Nanobody design against a phage-related protein from Legionella

The target, a Legionella phage-related protein or one domain of it: MYLRKILTAVFYRKPNGIEPVRAWLKLLSKSDKKIIGEDIREVEYHWPIGMPKVKYLDKKLWEVRSDVTENKTARIFFTTDKNNMILLHGLFKKSRKTPPKDLEIAHERKDNALKSGGG

The starting nanobody, numbered sequentially along its chain: QVQLVESGGGLVQAGGSLRLSCAASGRTSSLLVMGWFRQAPGKEREFVAAILWEAGDTYYADSVKGRFTISRDNAKNTVYLQMNSLKPEDTAVYYCAAPLKKSDGIYSRSDAYWGQGTQVTVSS

Structure prediction before any mutation:
Amino acid sequence: MYLRKILTAVFYRKPNGIEPVRAWLKLLSKSDKKIIGEDIREVEYHWPIGMPKVKYLDKKLWEVRSDVTENKTARIFFTTDKNNMILLHGLFKKSRKTPPKDLEIAHERKDNALKSGGG
Amino acid sequence: QVQLVESGGGLVQAGGSLRLSCAASGRTSSLLVMGWFRQAPGKEREFVAAILWEAGDTYYADSVKGRFTISRDNAKNTVYLQMNSLKPEDTAVYYCAAPLKKSDGIYSRSDAYWGQGTQVTVSS
């Protein structure tokens, strides 16, 4: 049996052309980027039933978590549209709860991304 | 806890159709996704199809696209798999699955609810 991606990760792009998750990833160490990339790939191949490290937040908003170096946890918000995994917002947090500001940013970007797809 | 009960399996000739059902009962309020896997003798269990409850988005393995259709009835907590144009290579035990949501809201692949399976046999 040949495994194929169920989703393809893509970066959310702001109207000004900036892709916030891509920019955020560029600030990270090579080791942290590799761990995060591997976890995103696990979601791509195992969506939606077999994917570990994922939390449903609300209204098509999901979070993938990566335990990276230096005892940090990366949290990357995403939504799905057809076969796309749209990466919306990334942060490091130790809190179990998602901070309200970051949740608001993620929902706003989600709504913008899905508006063009649902249209 | 959640119980999943499959039905609709059986013997069918190649080119024929079957419709599988999976009814969920128990603590169903946390179900976000349901789907189907299958396992042929001597092979590993493989993904077949899944549906998101709220959004209705569907996902299919390449080997079944265009032939199988997954759907849901949220009021009955039931998913269906309509299998058309069946081939001998579709012969397998078909399992309904729903991922377990832990107390912290994180999905766990190893802690999913599984049905007991229903045999589908496609003869030439």
């Amino acid at each position: 049996m040949y495994l194929r991606k169920i989703l393809t990760a893509v970066f959310y792009r702001k109207p000004n052309g900036i892709e916030p998750v891509r920019a955020w990833l560029k600030l990270l160490s090579k080791s942290d980027k590799k761990i995060i990339g591997e976890d995103i790939r696990e979601v791509e191949y195992h969506w939606p039933i077999g994917m570990p490290k994922v939390k449903y937040l609300d209204k098509k908003l999901w979070e993938v978590r990566s335990d990276v170096t230096e005892n940090k946890t990366a949290r990357i918000f995403f939504t799905t549209d057809k076969n796309n995994m749209i990466l919306l917002h990334g942060l490091f947090k130790k809190s179990r709860k998602t901070p309200p500001k970051d949740l608001e940013i993620a929902h706003e970007r989600k709504d913008n991304a899905l508006k063009s797809g649902g249209g | 806890q959640v119980q999943l009960v499959e039905s609709g399996g059986g013997l069918v000739q190649a080119g024929g159709s079957l419709r599988l059902s999976c009814a969920a009962s128990g603590r169903t309020s946390s179900l976000l996704v349901m789907g189907w896997f299958r396992q042929a003798p001597g092979k590993e269990r493989e993904f077949v199809a899944a549906i998101l409850w709220e959004a209705g988005d569907t996902y299919y393995a390449d080997s079944v696209k265009g032939r199988f259709t997954i759907s849901r009835d949220n009021a009955k907590n039931t998913v269906y798999l309509q299998m058309n144009s069946l081939k001998p290579e579709d012969t397998a035990v078909y399992y309904c699955a729903a991922p377990l949501k832990k107390s912290d809201g994180i999905y766990s692949r190893s802690d999913a609810y599984w049905g007991q399976g229903t045999q589908v046999t496609v003869s030439s």

All structures and binding outcomes here are predictions from modelled complexes, not measurements.

The first mutant, L32Y in CDR1, is expected to reduce affinity sharply. The binder's leucine rests against target Y56, whereas tyrosine leaves the complex without a reliable model. A larger side chain with a polar tip may fit poorly here. The starting sequence remains the working design.

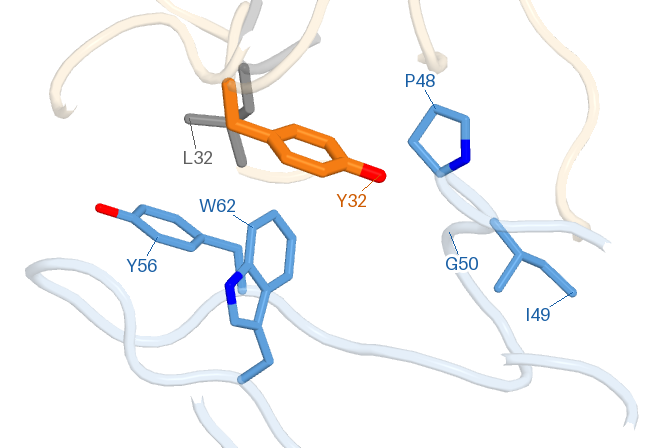
L32Y near target Y56 and W62, with the old side chain gray, the new one orange and target residues blue. Only one of the repeated predictions is pictured each time, with dashes for its possible hydrogen bonds; the text follows the consensus of the predictions, so the two can differ.

With A97S in CDR3, predicted affinity increases. Serine adds a small hydroxyl group, but like alanine it only grazes target I49, so the contacts do not explain the gain. S97 enters the working design.

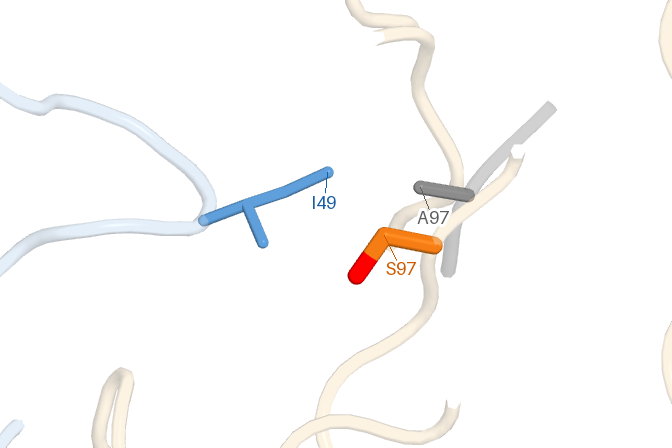
A97S beside target I49.

R109Y, also in CDR3, is predicted to diminish binding greatly. The binder's arginine forms a salt bridge with target E42 and hydrogen bonds with the backbone at G50 and M51. Tyrosine trades these for packing against target P48 and I49, and the backbone bond from binder Y107 to target V54 also disappears. Nonpolar contact seems a poor substitute for this polar network.

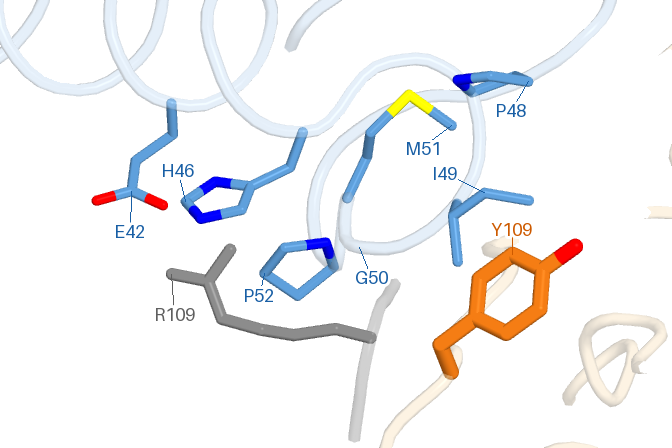
R109Y with target E42, H46 and the stretch from P48 to P52.

S103G in CDR3 ranks far lower. Neither residue touches the target consistently, yet hydrogen bonds vanish between binder E54 and target Y56, and between binder R109 and target G50. Glycine's flexibility may unsettle the loop that positions other contacts.

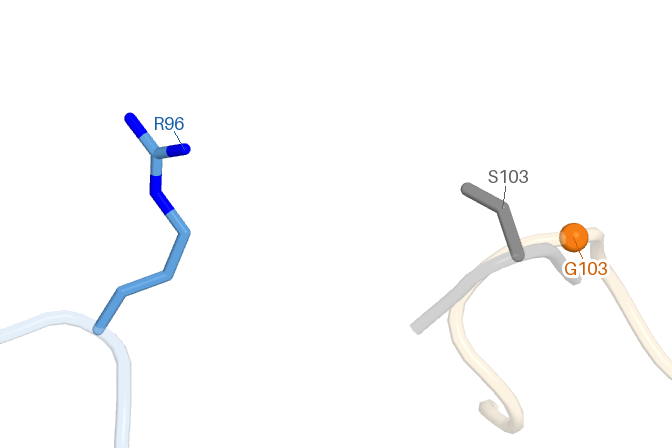
S103G with target R96.

The modelled interface improves with A112L in CDR3. Alanine makes no lasting contact, but the longer leucine reaches target I49, plausibly burying more of that hydrophobic side chain. Binder F47 also shifts from target P48 to I49, and binder Y59 moves its hydrogen bond from target T80 to W47. The working design now carries A97S+A112L.

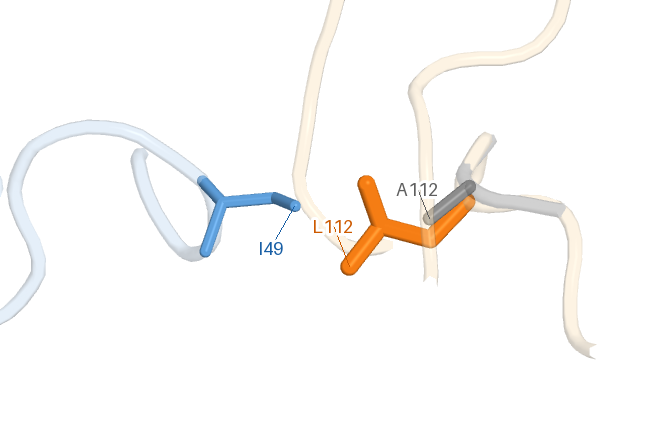
A112L beside target I49.

For M34Y in CDR1, predicted affinity decreases. Both side chains merely brush target I49, and binder P99 actually gains contact with it, so the interface offers no clear explanation. Position 34 usually points into a nanobody's core, where a rigid ring may be awkward. Methionine stays.

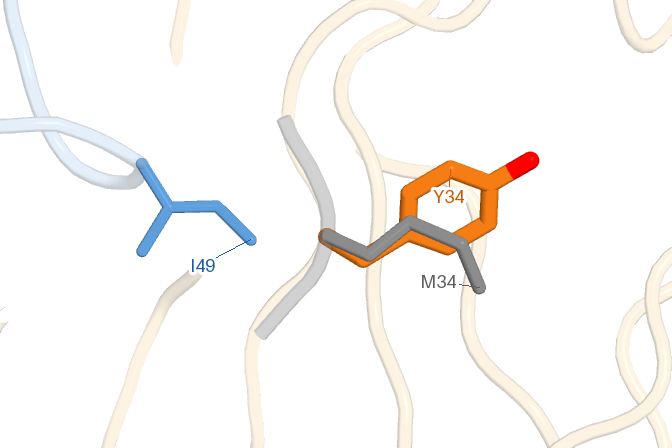
M34Y with target I49.

G105Y in CDR3 ranks much lower. Glycine skims the target strand from V54 to Y56, while tyrosine lies against target K53, K55 and R65 and hydrogen bonds to R75. Binder D104 gains a salt bridge with target K55, but binder I106 loses its hold on K53 and R65. The ring may displace its neighbour, a reminder that new contacts need not mean a better fit.

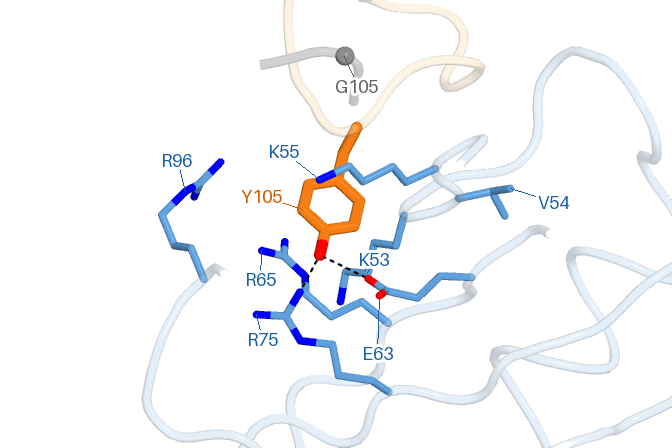
G105Y near target K53, K55, R65 and R75, with the old binder laid onto the new pose.

S29F+L31I+L32F+P99I is expected to enhance affinity. In CDR1, positions 29 and 31 stay clear of the target, while F32 adds target W62 to the existing Y56 contact. In CDR3, I99 meets target I49, which proline did not steadily reach in the working design, and G105 gains a backbone hydrogen bond with target Y56. Better hydrophobic coverage may outweigh a few lost contacts, though no single replacement can take the credit. Accepting phenylalanine here hints that the hydroxyl was the difficulty with Y32. All four join the working design.

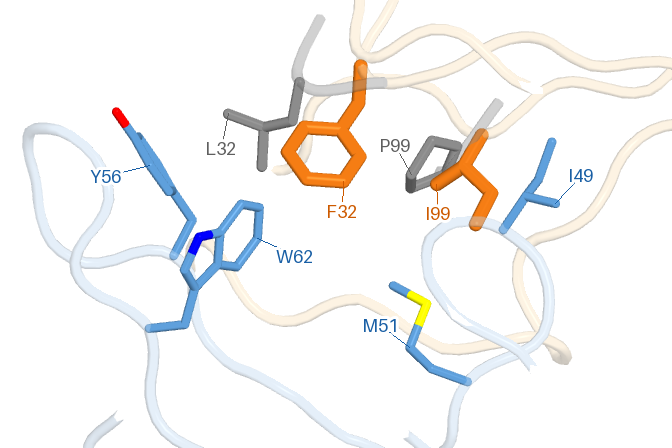
L32F and P99I with target I49, M51, Y56 and W62.

The modelled interface deteriorates markedly with Y107T in CDR3. Threonine keeps the backbone hydrogen bond to target V54, but the one between binder G105 and target Y56 is lost. The aromatic side chain may help hold this segment against the target's strand.

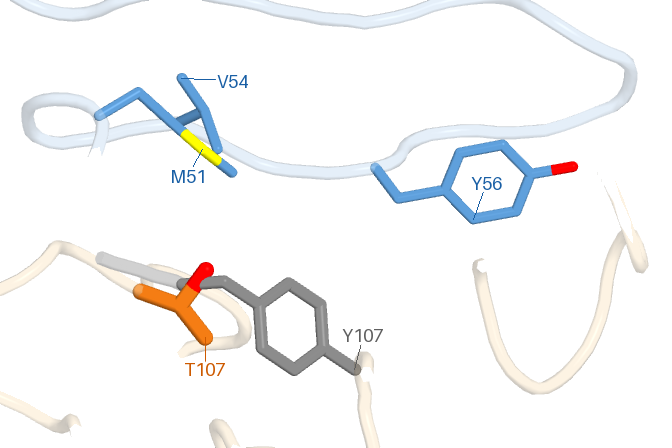
Y107T with target M51, V54 and Y56.

I99L is predicted to diminish binding substantially. Both isomers contact target I49, and the only loss is elsewhere, in the salt bridge from binder D62 to target R4. Isoleucine's branch close to the backbone may suit the loop better, but the contacts leave so large a drop unexplained.

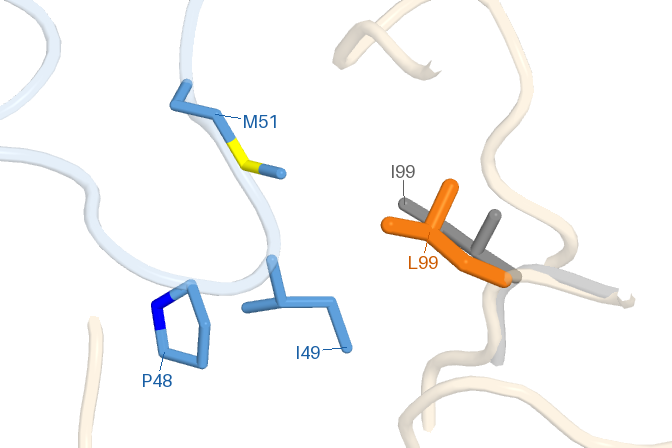
I99L with target P48, I49 and M51.

With V33I+S97A+I106G+R109V, predicted affinity falls steeply, and no dependable bound arrangement emerges. The mutant removes the binder's charged partner for target E42 and the side chain lying along target K53 and K55. It also enlarges a residue facing target I49 and undoes A97S. Any of these could contribute.

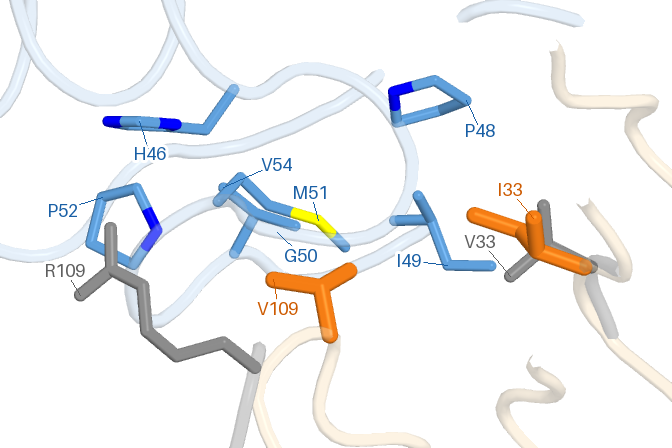
R109V and V33I near target H46, I49 and G50, with the mutant laid onto the earlier design's pose.

V33I+D57E+Y107N+S108G ranks far below the working design, and its placement on the target is uncertain. Binder D57 in CDR2 had only fleeting contact with target K60 and T80, whereas Y107 bonded to the V54 backbone and S108 sat against P52. Changing these adjacent CDR3 residues may loosen the loop, although the four effects cannot be separated.

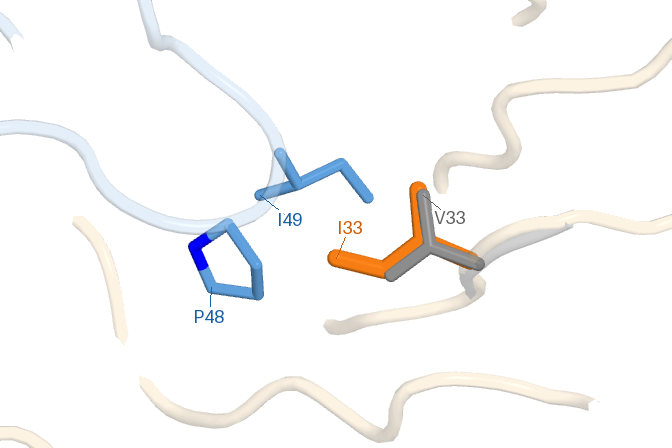
V33I beside target P48 and I49, with the mutant laid onto the earlier design's pose.

Y59F+Y107V+S108R+R109K is expected to reduce affinity greatly, and the complex cannot be modelled with confidence. In CDR2, phenylalanine lacks the hydroxyl available for bonding to target W47. In CDR3, lysine preserves the charge at 109 but not arginine's broad hydrogen-bonding group, while 107 loses its ring and 108 grows much larger. The cause may be shared among them.

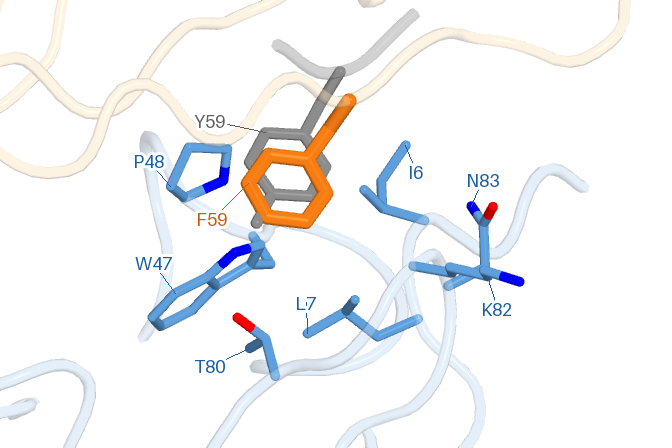
Y59F with target I6, L7, W47, P48 and T80.

R109Y, tried on the current working design, again ranks far lower. This time tyrosine keeps the backbone bond to target M51 as well as the contact with G50. The E42 salt bridge and the hydrogen bond to G50 still go, and binder S108 leaves target P52. Both tyrosine mutants thus suggest that arginine's charge and hydrogen bonding matter.

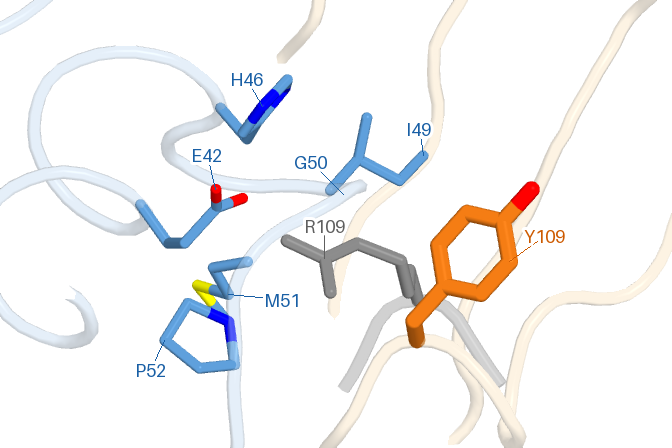
R109Y with target E42, H46, G50 and M51.

Predicted affinity drops sharply with S108L. The binder's serine nestles against target P52, but leucine contacts K53 instead. Binder A50 loses target I49, while binder Y59 gains L7 and T80. The site may be too tight for leucine, forcing the nanobody to shift.

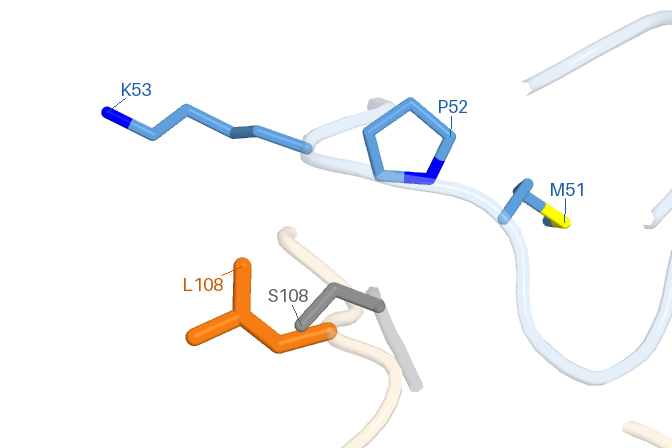
S108L with target M51, P52 and K53.

S108T also makes the modelled interface deteriorate severely. Threonine retains a hydroxyl yet only skirts target M51, P52 and K53, and the salt bridge from binder D62 to target R4 is lost. Together with the leucine result, this suggests little room for even an extra methyl group.

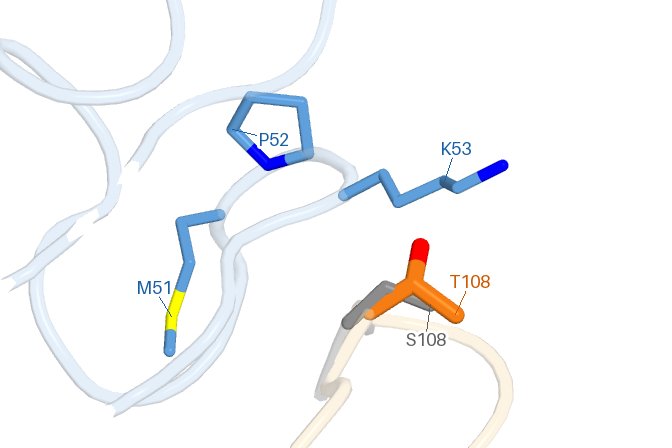
S108T with target M51, P52 and K53.

F32L+S97A+K102R+L112A, which restores three starting residues, is predicted to diminish binding. Binder L32 still touches target Y56 and W62, and position 102 remains out of contact. A97 gains contact with target I49, but A112 hardly reaches it and binder F47 slips back to P48. Thinner coverage of I49 would agree with the earlier A112L result, though this mutant does not isolate it.

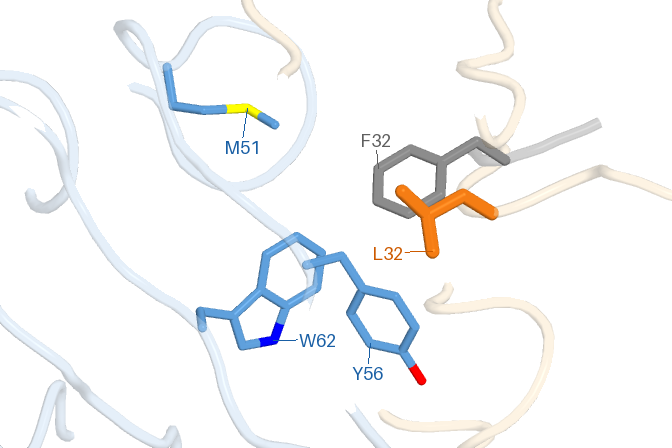
F32L with target M51, Y56 and W62.

M34F+A50W+Y59F+A98L ranks much lower. Binder F34 and L98 make no sustained target contact, and W50 in CDR2 touches the same target P48 and I49 as alanine did. F59 gains target T80 but loses I6, P48 and the hydrogen bond to W47. Binder F47, L52 and D62 lose contacts too. Added bulk may crowd the interface, but no one replacement can be blamed.

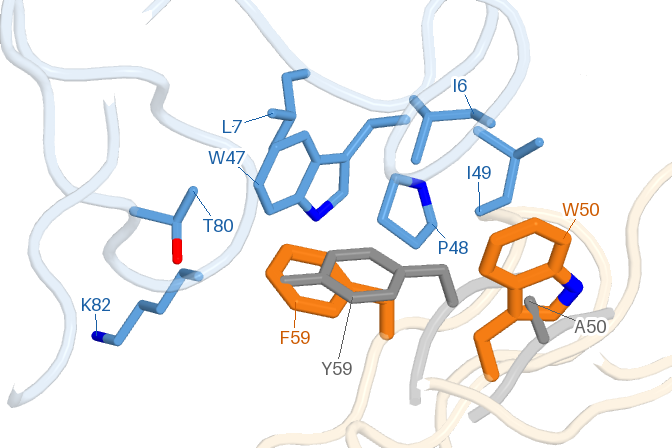
Y59F and A50W with target I6, W47, P48, I49 and T80.

The best design overall carries S29F+L31I+L32F+A97S+P99I+A112L. It ranks far higher than the start, with a confidently modelled interface.

Its sequence: QVQLVESGGGLVQAGGSLRLSCAASGRTFSIFVMGWFRQAPGKEREFVAAILWEAGDTYYADSVKGRFTISRDNAKNTVYLQMNSLKPEDTAVYYCSAILKKSDGIYSRSDLYWGQGTQVTVSS

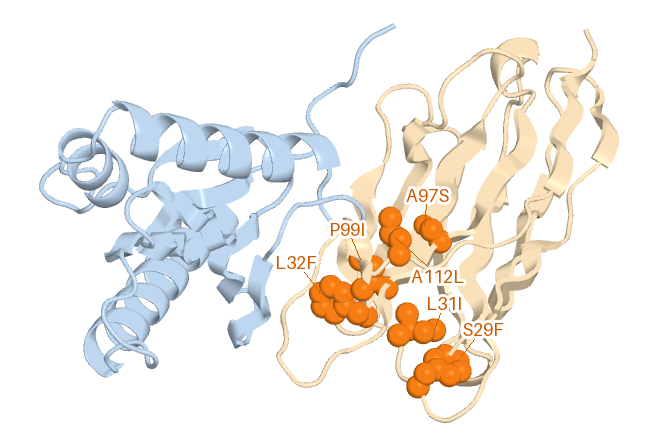
The final complex, with the target pale blue, the binder pale orange and side chains that differ from the start as orange spheres.

For this target, the predictions favor a close-fitting hydrophobic surface around its exposed I49, supplied by binder V33, F37, F47, A50, I99 and L112. Shape counts as well as hydrophobicity, with isoleucine preferred over leucine at 99 and leucine over alanine at 112. Nonpolar F32 covers target Y56 and W62, and binder L52 meets P48 and W62. Binder Y59 lies against target I6, W47 and P48 and hydrogen bonds to W47, while binder D62 pairs with target R4.

The predictions also favor a CDR3 whose backbone bonds to target Y56, V54 and M51 through positions 105, 107 and 109. That loop does best with glycine at 105, isoleucine at 106 along target K53 and K55, tyrosine at 107, a small serine at 108 against target P52, and arginine at 109 to engage target E42 and G50. Serine is preferred at 97 and 103, despite little direct contact. The changes they disfavor are tyrosine at 32, 34 or 105, glycine at 103, extra bulk at 108, and loss of the ring at 107 or the arginine at 109.